# Shaping a minibinder for UPF0260 protein Mar181_1525

The target is UPF0260 protein Mar181_1525: MIAKRYEPFWKTVPLEQMSSDQWESICDGCGKCCLQKLQDEDTEEVFYTNLSCQQLNLTSCQCNVYETRQTKVASCITLTPDQIDEFHWLPDTCSYRVLNETKELPSWHPLVVGSHKEMLRQGLTVQHYAVNEQSVEEEDWDTHIIKWVHGMPEPYDVS

The starting binder is: GEYRLRVINRDGELLITFSDPFALVGKRRFPPDLPIEIEGEEEEFFIQTIELSEEEFLELLRRVDPEAARRYLERRARRKPLGVRRVR

A model of the two together, with the target as the first chain:
């Protein structure tokens, strides 16, 4: 052990014991949870789209109404430590899910790298492909369904 | 849907994407002769969104990735509506 100072907090602090600041810092800001979702009326399968919540600023990849998002956006997912059992619904690249499942943060994570620069370099934010939901009529939203391939969107093709 | 092209500068590299999922071409370097004026600073992260007609969208998609343009048209012609609802 050449430089044994201390473990980063996300390796030693259980998710349910993180301070509010620690918890909020786990969010990598990718924006995937702000993508609108569609559900098959028969099978209940949930699909992501490349349509972003109108409150997500695609220049900054930040929510315009973050403090009040639950009341302003009915479909908004607000993550708390109490909901660890629900994390399997998150995109498989979400840092909360990855940390819960693997006990590690991705190597590109802002806490690991010190900035969002590596995420932007790798194109990991929805800014690279998302379209504001208001620009597409809801009857056409199904043409915006995507699938995730290695954390990147591809067109959904049912056949 | 709506037809849009994005020019993204990230860490000094210009990339281009299209908004329609059937036209997603991944991360492509900006073609050198694309008729698009870049309004952002080279050293800064920016996204420039350009609204397009369908005709302009198809022409630009063909220039960037002709295979993606062919796939887009084929998929659009054969698309079947899904019985889906917005998740609350």
């Amino acid at each position: 052990m050449i430089a044994k100072r201390y473990e980063p907090f996300w390796k030693t602090v259980p998710l349910e014991q993180m301070s509010s600041d620690q918890w909020e810092s786990i969010c990598d800001g990718c924006g995937k949870c702000c993508l609108q979702k569609l559900q098959d009326e028969d099978t209940e399968e949930v699909f992501y789209t490349n349509l972003s919540c109108q409150q997500l600023n695609l220049t900054s990849c930040q929510c315009n109404v973050y403090e009040t998002r639950q009341t302003k956006v009915a479909s908004c997912i607000t993550l708390t430590p109490d909901q660890i059992d629900e994390f399997h619904w998150l995109p498989d690249t979400c840092s909360y899910r990855v940390l819960n499942e693997t006990k590690e943060l991705p190597s590109w994570h802002p806490l690991v790298v010190g900035s969002h620069k590596e995420m932007l370099r790798q194109g990991l934010t929805v800014q690279h492909y998302a379209v504001n939901e208001q620009s597409v009529e809801e009857e056409d939203w199904d043409t915006h369904i995507i699938k995730w391939v290695h954390g990147m969107p591809e067109p959904y093709d049912v056949s | 849907g709506e037809y849009r092209l994005r020019v993204i500068n990230r860490d000094g590299e210009l990339l281009i994407t299209f908004s329609d999922p059937f036209a997603l071409v991944g991360k492509r370097r900006f073609p050198p002769d694309l008729p698009i004026e870049i309004e952002g600073e080279e050293e800064e992260f920016f996204i420039q969104t350009i609204e397009l007609s369908e005709e302009e969208f198809l022409e630009l998609l063909r220039r960037v990735d002709p295979e993606a343009a062919r796939r887009y048209l084929e998929r659009r012609a054969r698309r079947k509506p899904l019985g889906v609802r917005r998740v609350r």

All structures and binding effects described here are computed predictions, not laboratory measurements.

## The binder's strands

Is the interaction with the target likely to be reinforced by Arg85→Asp, in the binder's fifth strand? No, it is predicted to be severely undermined. Arg85 pairs its backbone with the target's Gln39, also hydrogen-bonds to its side chain, and rests against target Glu41. The mutant cannot be placed reliably on the target, so its contacts are unknown, though an aspartate could plausibly be repelled by the target's Asp40 and Glu41. The starting design remains the current lead.

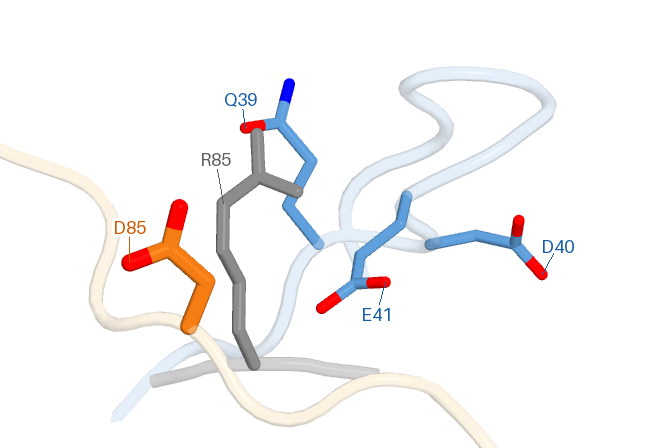
Arg85→Asp near target Gln39, Asp40 and Glu41, with the old side chain in gray, the new one in orange and target residues in blue. The close-ups each come from a single predicted structure, whose polar contacts are dashed; the text goes by what most predictions agree on, which may be fewer bonds.

If you tried Arg10→Val in the binder's first strand, what would you anticipate for binding? The prediction is an improvement. Arginine hydrogen-bonds to the backbone of target Leu120 and Arg121. Valine gives up those bonds but still nestles against both residues and adds target Lys117. Nearby, binder Arg6 gains a hydrogen bond to the backbone of target Gln127, and binder Ile8 settles against target Leu120 and Gln127. A compact, strand-friendly side chain may let the whole strand fit more closely. This mutant becomes the current lead.

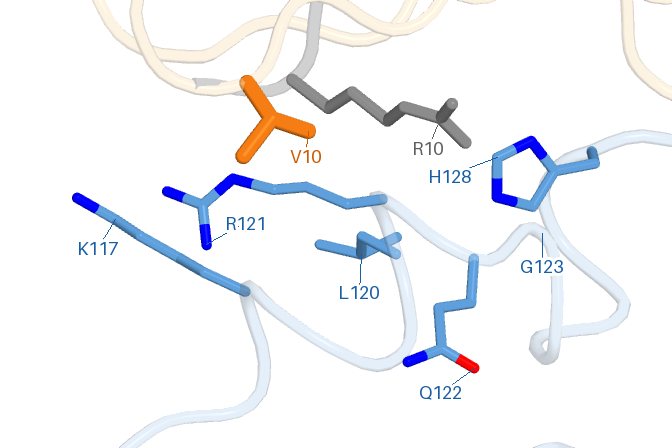
Arg10→Val beside target Lys117, Leu120 and Arg121.

Might the Leu15→Phe mutant be expected to bind more poorly? No, predicted binding is similar. Leucine, in the second strand, lies against target Arg121 and His128. The larger ring keeps only Arg121, and binder Arg6 also loses touch with His128, apparently at little cost. Leucine stays.

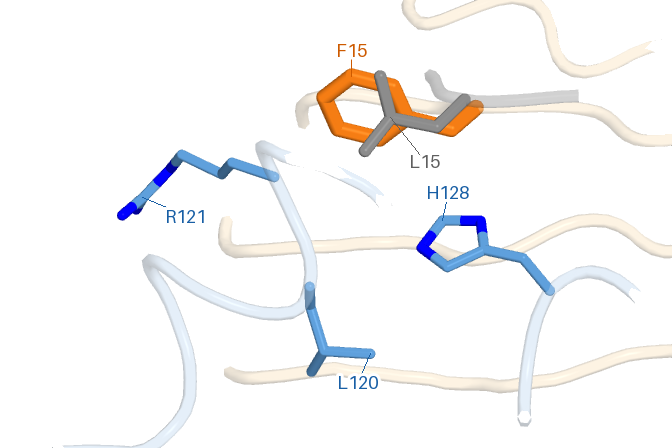
Leu15→Phe beside target Leu120, Arg121 and His128.

Is Arg85→Thr likely to reinforce the interaction? No, it is predicted to leave things as they are. Threonine loses the extra hydrogen bond to target Gln39 but preserves the backbone pairing and touches target Glu41. The current lead keeps arginine, although a positive charge seems optional here.

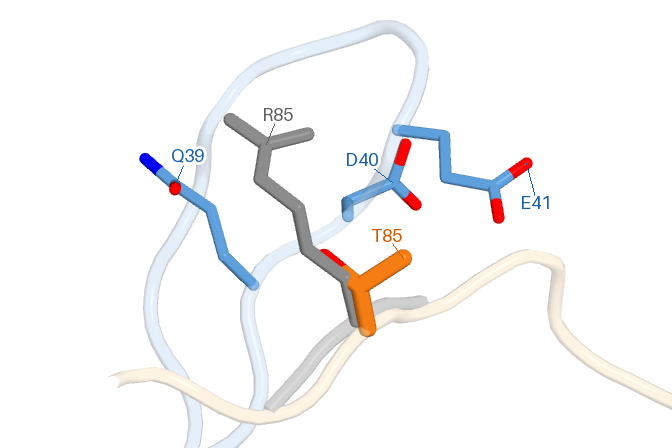
Arg85→Thr near target Gln39, Asp40 and Glu41.

## The binder's loops

What would you anticipate from Phe22→Tyr, in the loop after the second strand? Essentially no change in predicted binding. Either ring leans on target Thr143, and the added hydroxyl finds no new partner. Binder Leu15 slips away from target His128, and the swap is set aside.

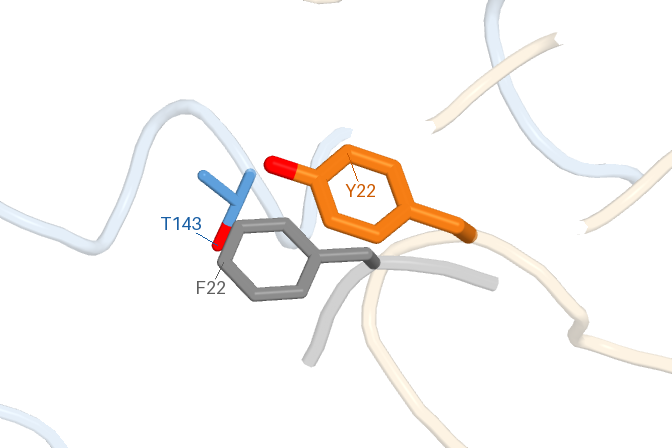
Phe22→Tyr next to target Thr143.

Might a mutant with two loop swaps, Lys27→Pro and Gly83→Lys, bind more poorly? No, it is predicted to bind far better. Lys27 touches target Gln122, whereas proline sits against target Gly123 and His128. Lys83 keeps glycine's backbone hydrogen bond with target Glu41 and now packs against that residue too, while binder Leu24 reaches target Glu154.

Adding a proline and replacing a glycine can both stiffen loops, and lysine suits an acidic neighbor. Since the swaps arrive together, neither can take the credit alone. Both join the current lead.

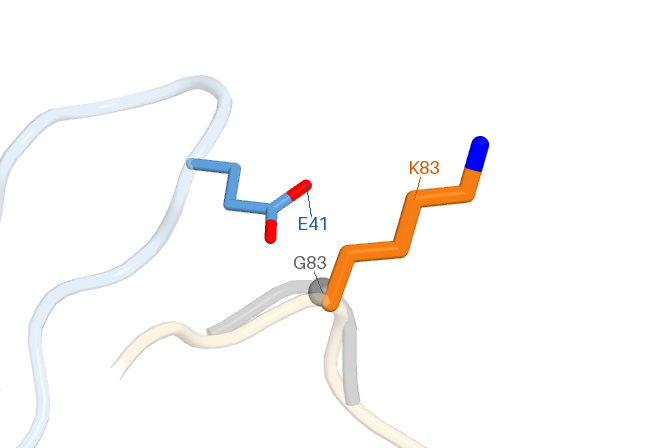
Gly83→Lys next to target Glu41.

## The arginines of the fifth strand

Is the interaction likely to be reinforced by Arg85→His? No, the modelled binding is about the same. Histidine reproduces arginine's hydrogen bonding to target Gln39, backbone pairing included, but loses contact with target Glu41. The swap is not kept.

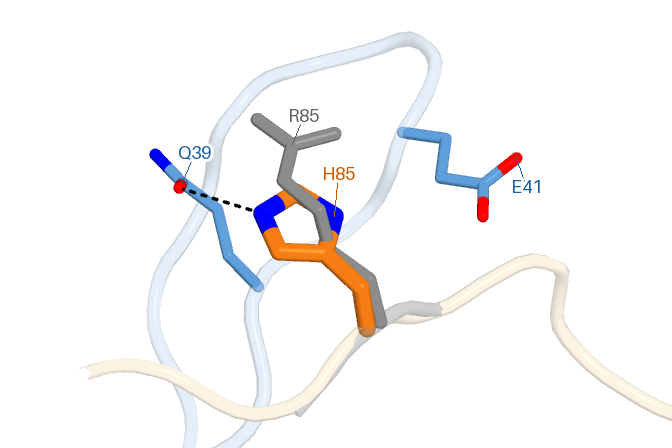
Arg85→His with target Gln39 and Glu41.

If you tried Arg85→Lys, what would you expect? Essentially no change is predicted. Lysine retains the charge, the packing against target Gln39 and Glu41, and the backbone pairing, shedding only the extra hydrogen bond. Every tolerated swap here preserves that pairing, which suggests it matters more than the side-chain contacts. Arginine stays.

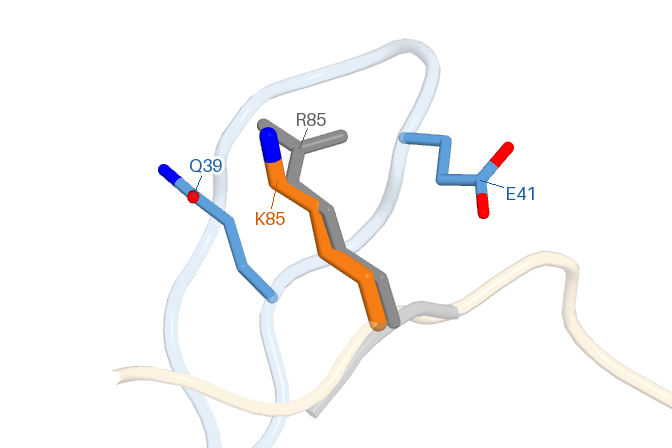
Arg85→Lys with target Gln39 and Glu41.

Might Arg86→His, one position along, be expected to weaken binding? No, computed binding is similar. Arg86 forms salt bridges with target Glu133 and Glu138 and lies against target Trp141. Histidine keeps only the tryptophan contact. The bridges may be worth little overall, as often happens when water competes for charged groups. The current lead is unchanged.

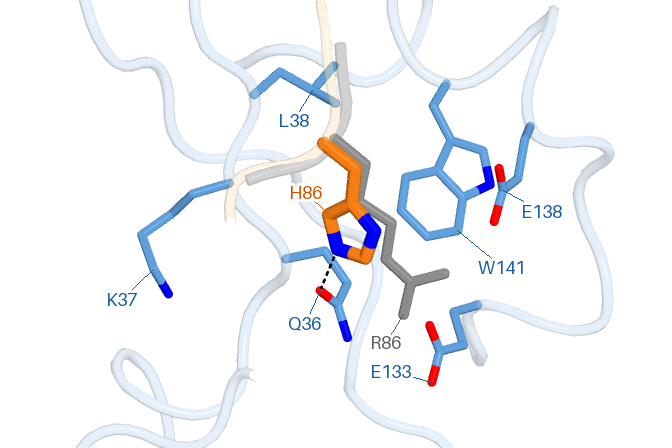
Arg86→His among target Glu133, Glu138 and Trp141.

Is Arg86→Thr likely to strengthen the interaction? No, it is predicted to make little difference. The short threonine forms neither salt bridge and merely grazes target Lys37, Leu38, Glu138 and Trp141. The contacts do not explain why so much can be lost so cheaply. This swap is also set aside.

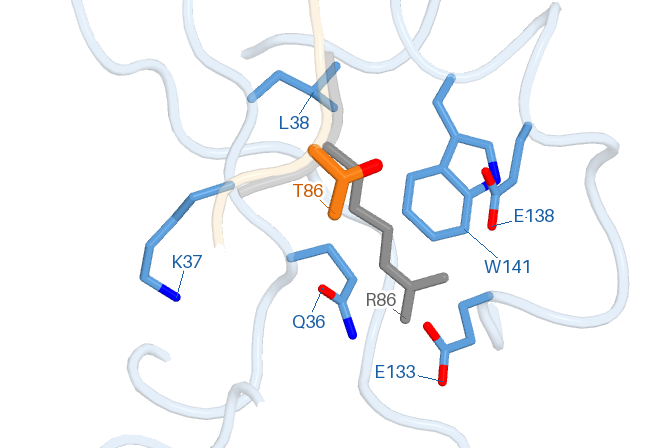
Arg86→Thr among target Lys37, Leu38, Glu138 and Trp141.

What outcome would you anticipate for Arg86→Met? Predicted binding hardly moves. Methionine trades the salt bridges for packing against target Gln36 and Leu38 while keeping Trp141. Elsewhere, binder Arg75 gains a salt bridge with target Asp157, and binder Arg85 loses contact with target Glu41. The current lead retains Arg86.

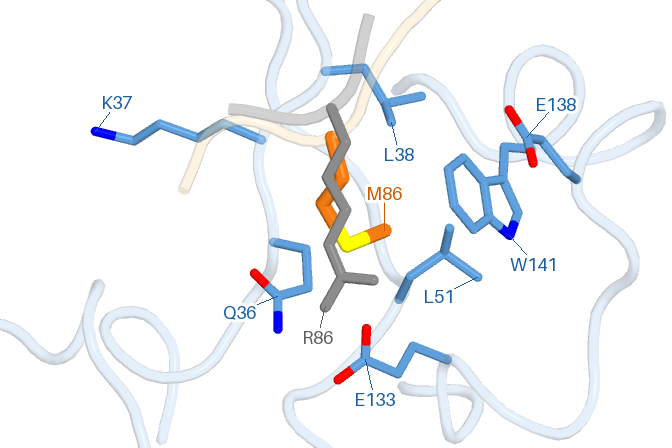
Arg86→Met among target Gln36, Leu38 and Trp141.

## Around the target's Glu138 to His144 helix

Might Asp20→Gly, in the binder's second strand, lead to poorer binding? No, the mutant is predicted to bind better. Aspartate has no lasting contact with the target, and glycine only brushes target Thr143 and His144. The gains lie with its neighbors: binder Phe22 forms a backbone-to-backbone hydrogen bond with target Thr143, binder Thr17 meets target Tyr129, and binder Leu24 exchanges target Glu154 for Asn50. Binder Ile47 does lose target Thr59.

Removing the side chain may give the adjoining loop the room or flexibility to approach the target. Gly20 enters the current lead.

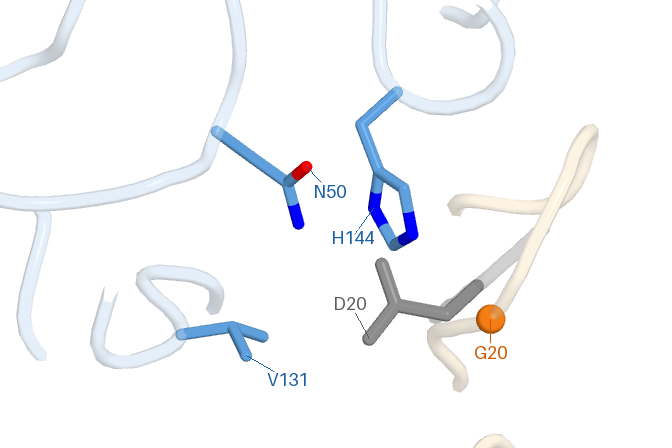
Asp20→Gly near target Asn50, Val131 and His144.

Is the interaction likely to be reinforced by Arg6→Glu together with Val84→His? No, it is predicted to be undermined. In the first strand, Arg6 hydrogen-bonds to the backbone of target Gln127 and Ala130. Glutamate cannot donate such bonds and instead bonds to target His128.

In the fifth strand, Val84 fits against target Leu38 and Gln39. Histidine keeps Leu38 but reaches toward target Glu139 and Asp142, bonding to the backbone of Glu138. Binder Ile8, Thr17 and Leu24 lose some packing, while binder Leu82 and Arg88 gain some. Either swap could be responsible, and neither is kept.

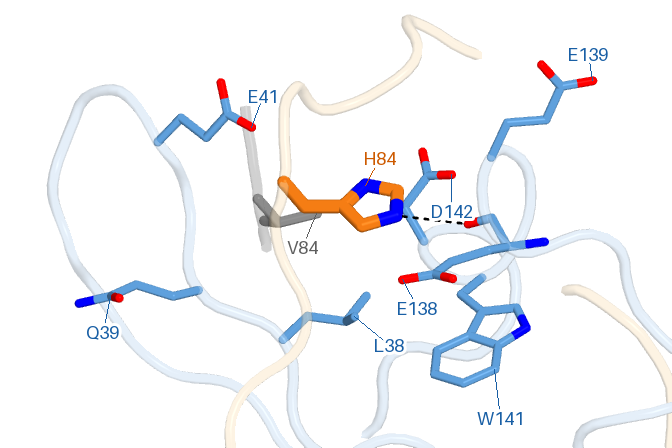
Val84→His among target Leu38, Gln39, Glu138, Glu139 and Asp142.

If you combined Phe22→Ile with Val84→Ala, what would you anticipate? Essentially no change in modelled binding. Isoleucine maintains both the backbone bond and the packing with target Thr143, so an aromatic ring appears unnecessary. Alanine lets go of target Gln39 but still touches Leu38. The current lead stands.

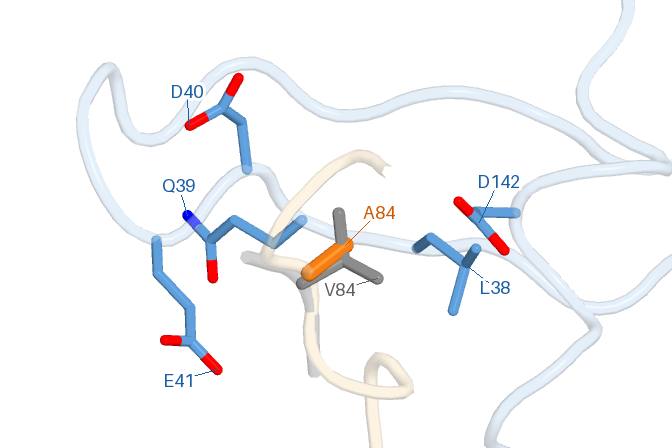
Val84→Ala beside target Leu38 and Gln39.

Might a mutant carrying Leu24→Ala and Leu82→Lys bind more poorly? Yes, poorer binding is expected. Leu24, in the third strand, spans target Asn50, Tyr129, Pro153 and Pro155, while alanine reaches only the prolines. Binder Thr17 also loses its hydrogen bond to the backbone of target His128.

Loop residue Leu82 touches only target Val158. Lysine adds a salt bridge with target Asp40, packing against target Phe47 and a backbone bond to target Asp142, and binder Glu2, Arg4 and Ile47 gain contacts too. The losses around Leu24 may outweigh all this, though the paired swaps leave the cause open. Both leucines stay.

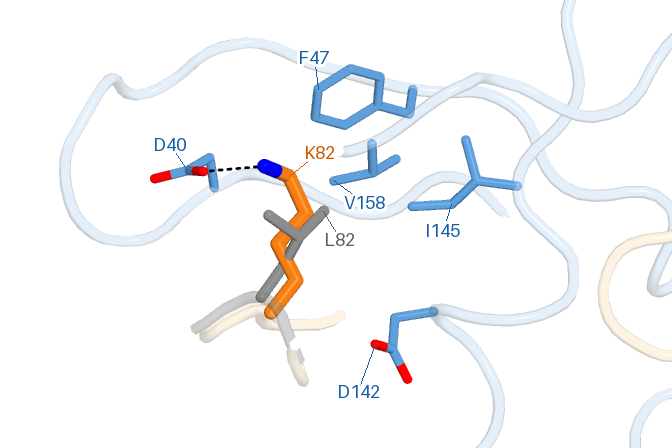
Leu82→Lys among target Asp40, Phe47, Asp142 and Val158.

## The binder's tail and second strand

Is Arg86→Leu likely to reinforce the interaction? No, predicted binding stays much as it is. Leucine abandons the salt bridges and target Trp141 for contact with target Gln36, and binder Val87 picks up target Val46. Position 86 again looks tolerant, and arginine is retained.

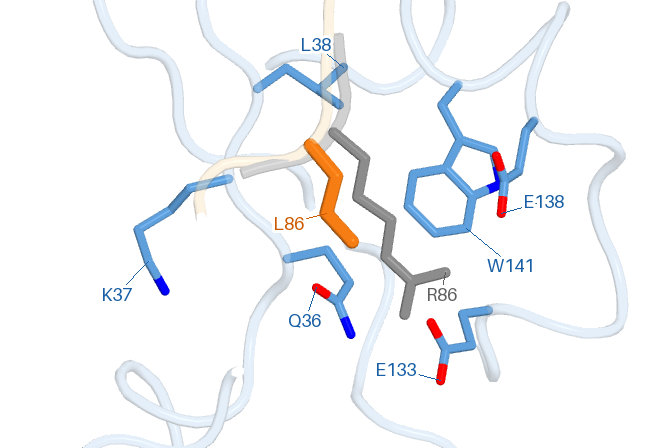
Arg86→Leu among target Gln36, Glu133, Glu138 and Trp141.

What would you expect from Val87→Asn, in the binder's tail? Essentially no change is predicted. Valine lies along target Lys37, Leu38 and Gln39. The polar asparagine touches only Lys37 but preserves the backbone pairing with it, which may be what counts. Valine stays.

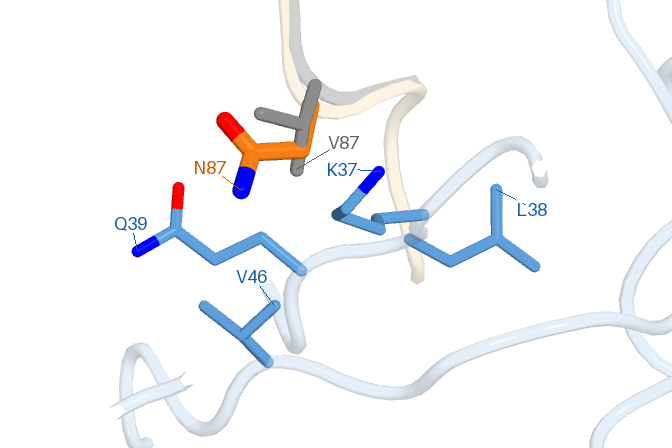
Val87→Asn beside target Lys37, Leu38 and Gln39.

Might the Gly20→Lys mutant be expected to bind more poorly? Yes, weaker binding is predicted. Where glycine skims target Thr143 and His144, lysine finds no stable partner. Binder Phe22 loses both its backbone bond and its packing with Thr143, and binder Thr17 loses target Tyr129, although binder Pro21 and Ile47 gain contacts. Aspartate and lysine both trail glycine despite their opposite charges, pointing to size or backbone freedom as the likely issue. Glycine stays.

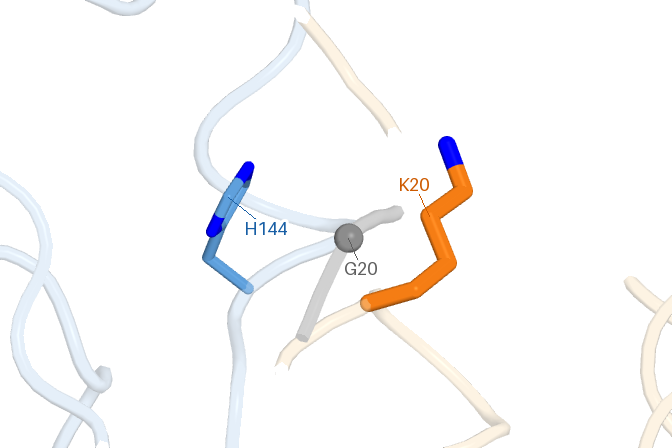
Gly20→Lys near target His144.

## The interface as a whole

The best design carries Arg10→Val, Asp20→Gly, Lys27→Pro and Gly83→Lys, and is predicted to bind far better than the start, with a confidently modelled interface.

Its sequence is: GEYRLRVINVDGELLITFSGPFALVGPRRFPPDLPIEIEGEEEEFFIQTIELSEEEFLELLRRVDPEAARRYLERRARRKPLKVRRVR

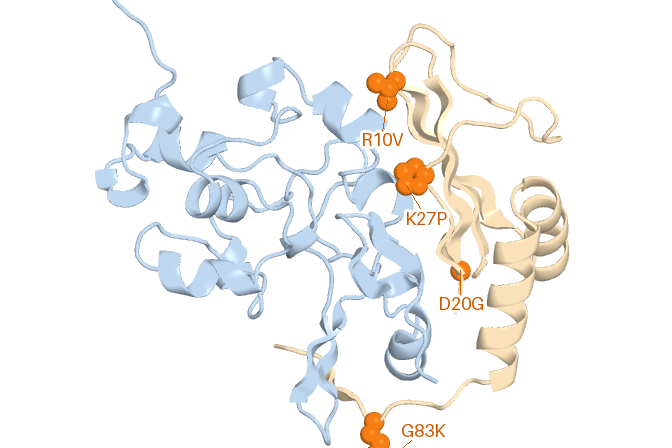
The final complex, with the target in pale blue, the binder in pale orange and side chains that differ from the start as orange spheres.

The predictions favor a binder whose positions 83, 85 and 87 pair backbones with target Glu41, Gln39 and Lys37, while its first two strands cover the target from Lys117 to Ala130. They prefer compact valine to arginine at binder position 10, and glycine at 20, which seems to let position 22 bond to target Thr143. Pro27 and Lys83 are favored as a pair. The binder's hydrogen-bonding Arg6, small nonpolar residue at 84 and leucines at 24 and 82 look worth keeping, though that evidence comes from double swaps.

Binder positions 15, 22, 86 and 87 tolerate the alternatives tried, and 85 accepts threonine, histidine or lysine. The predictions argue against aspartate at 85, a charged side chain in place of Gly20, and the combinations of Glu6 with His84 and Ala24 with Lys82.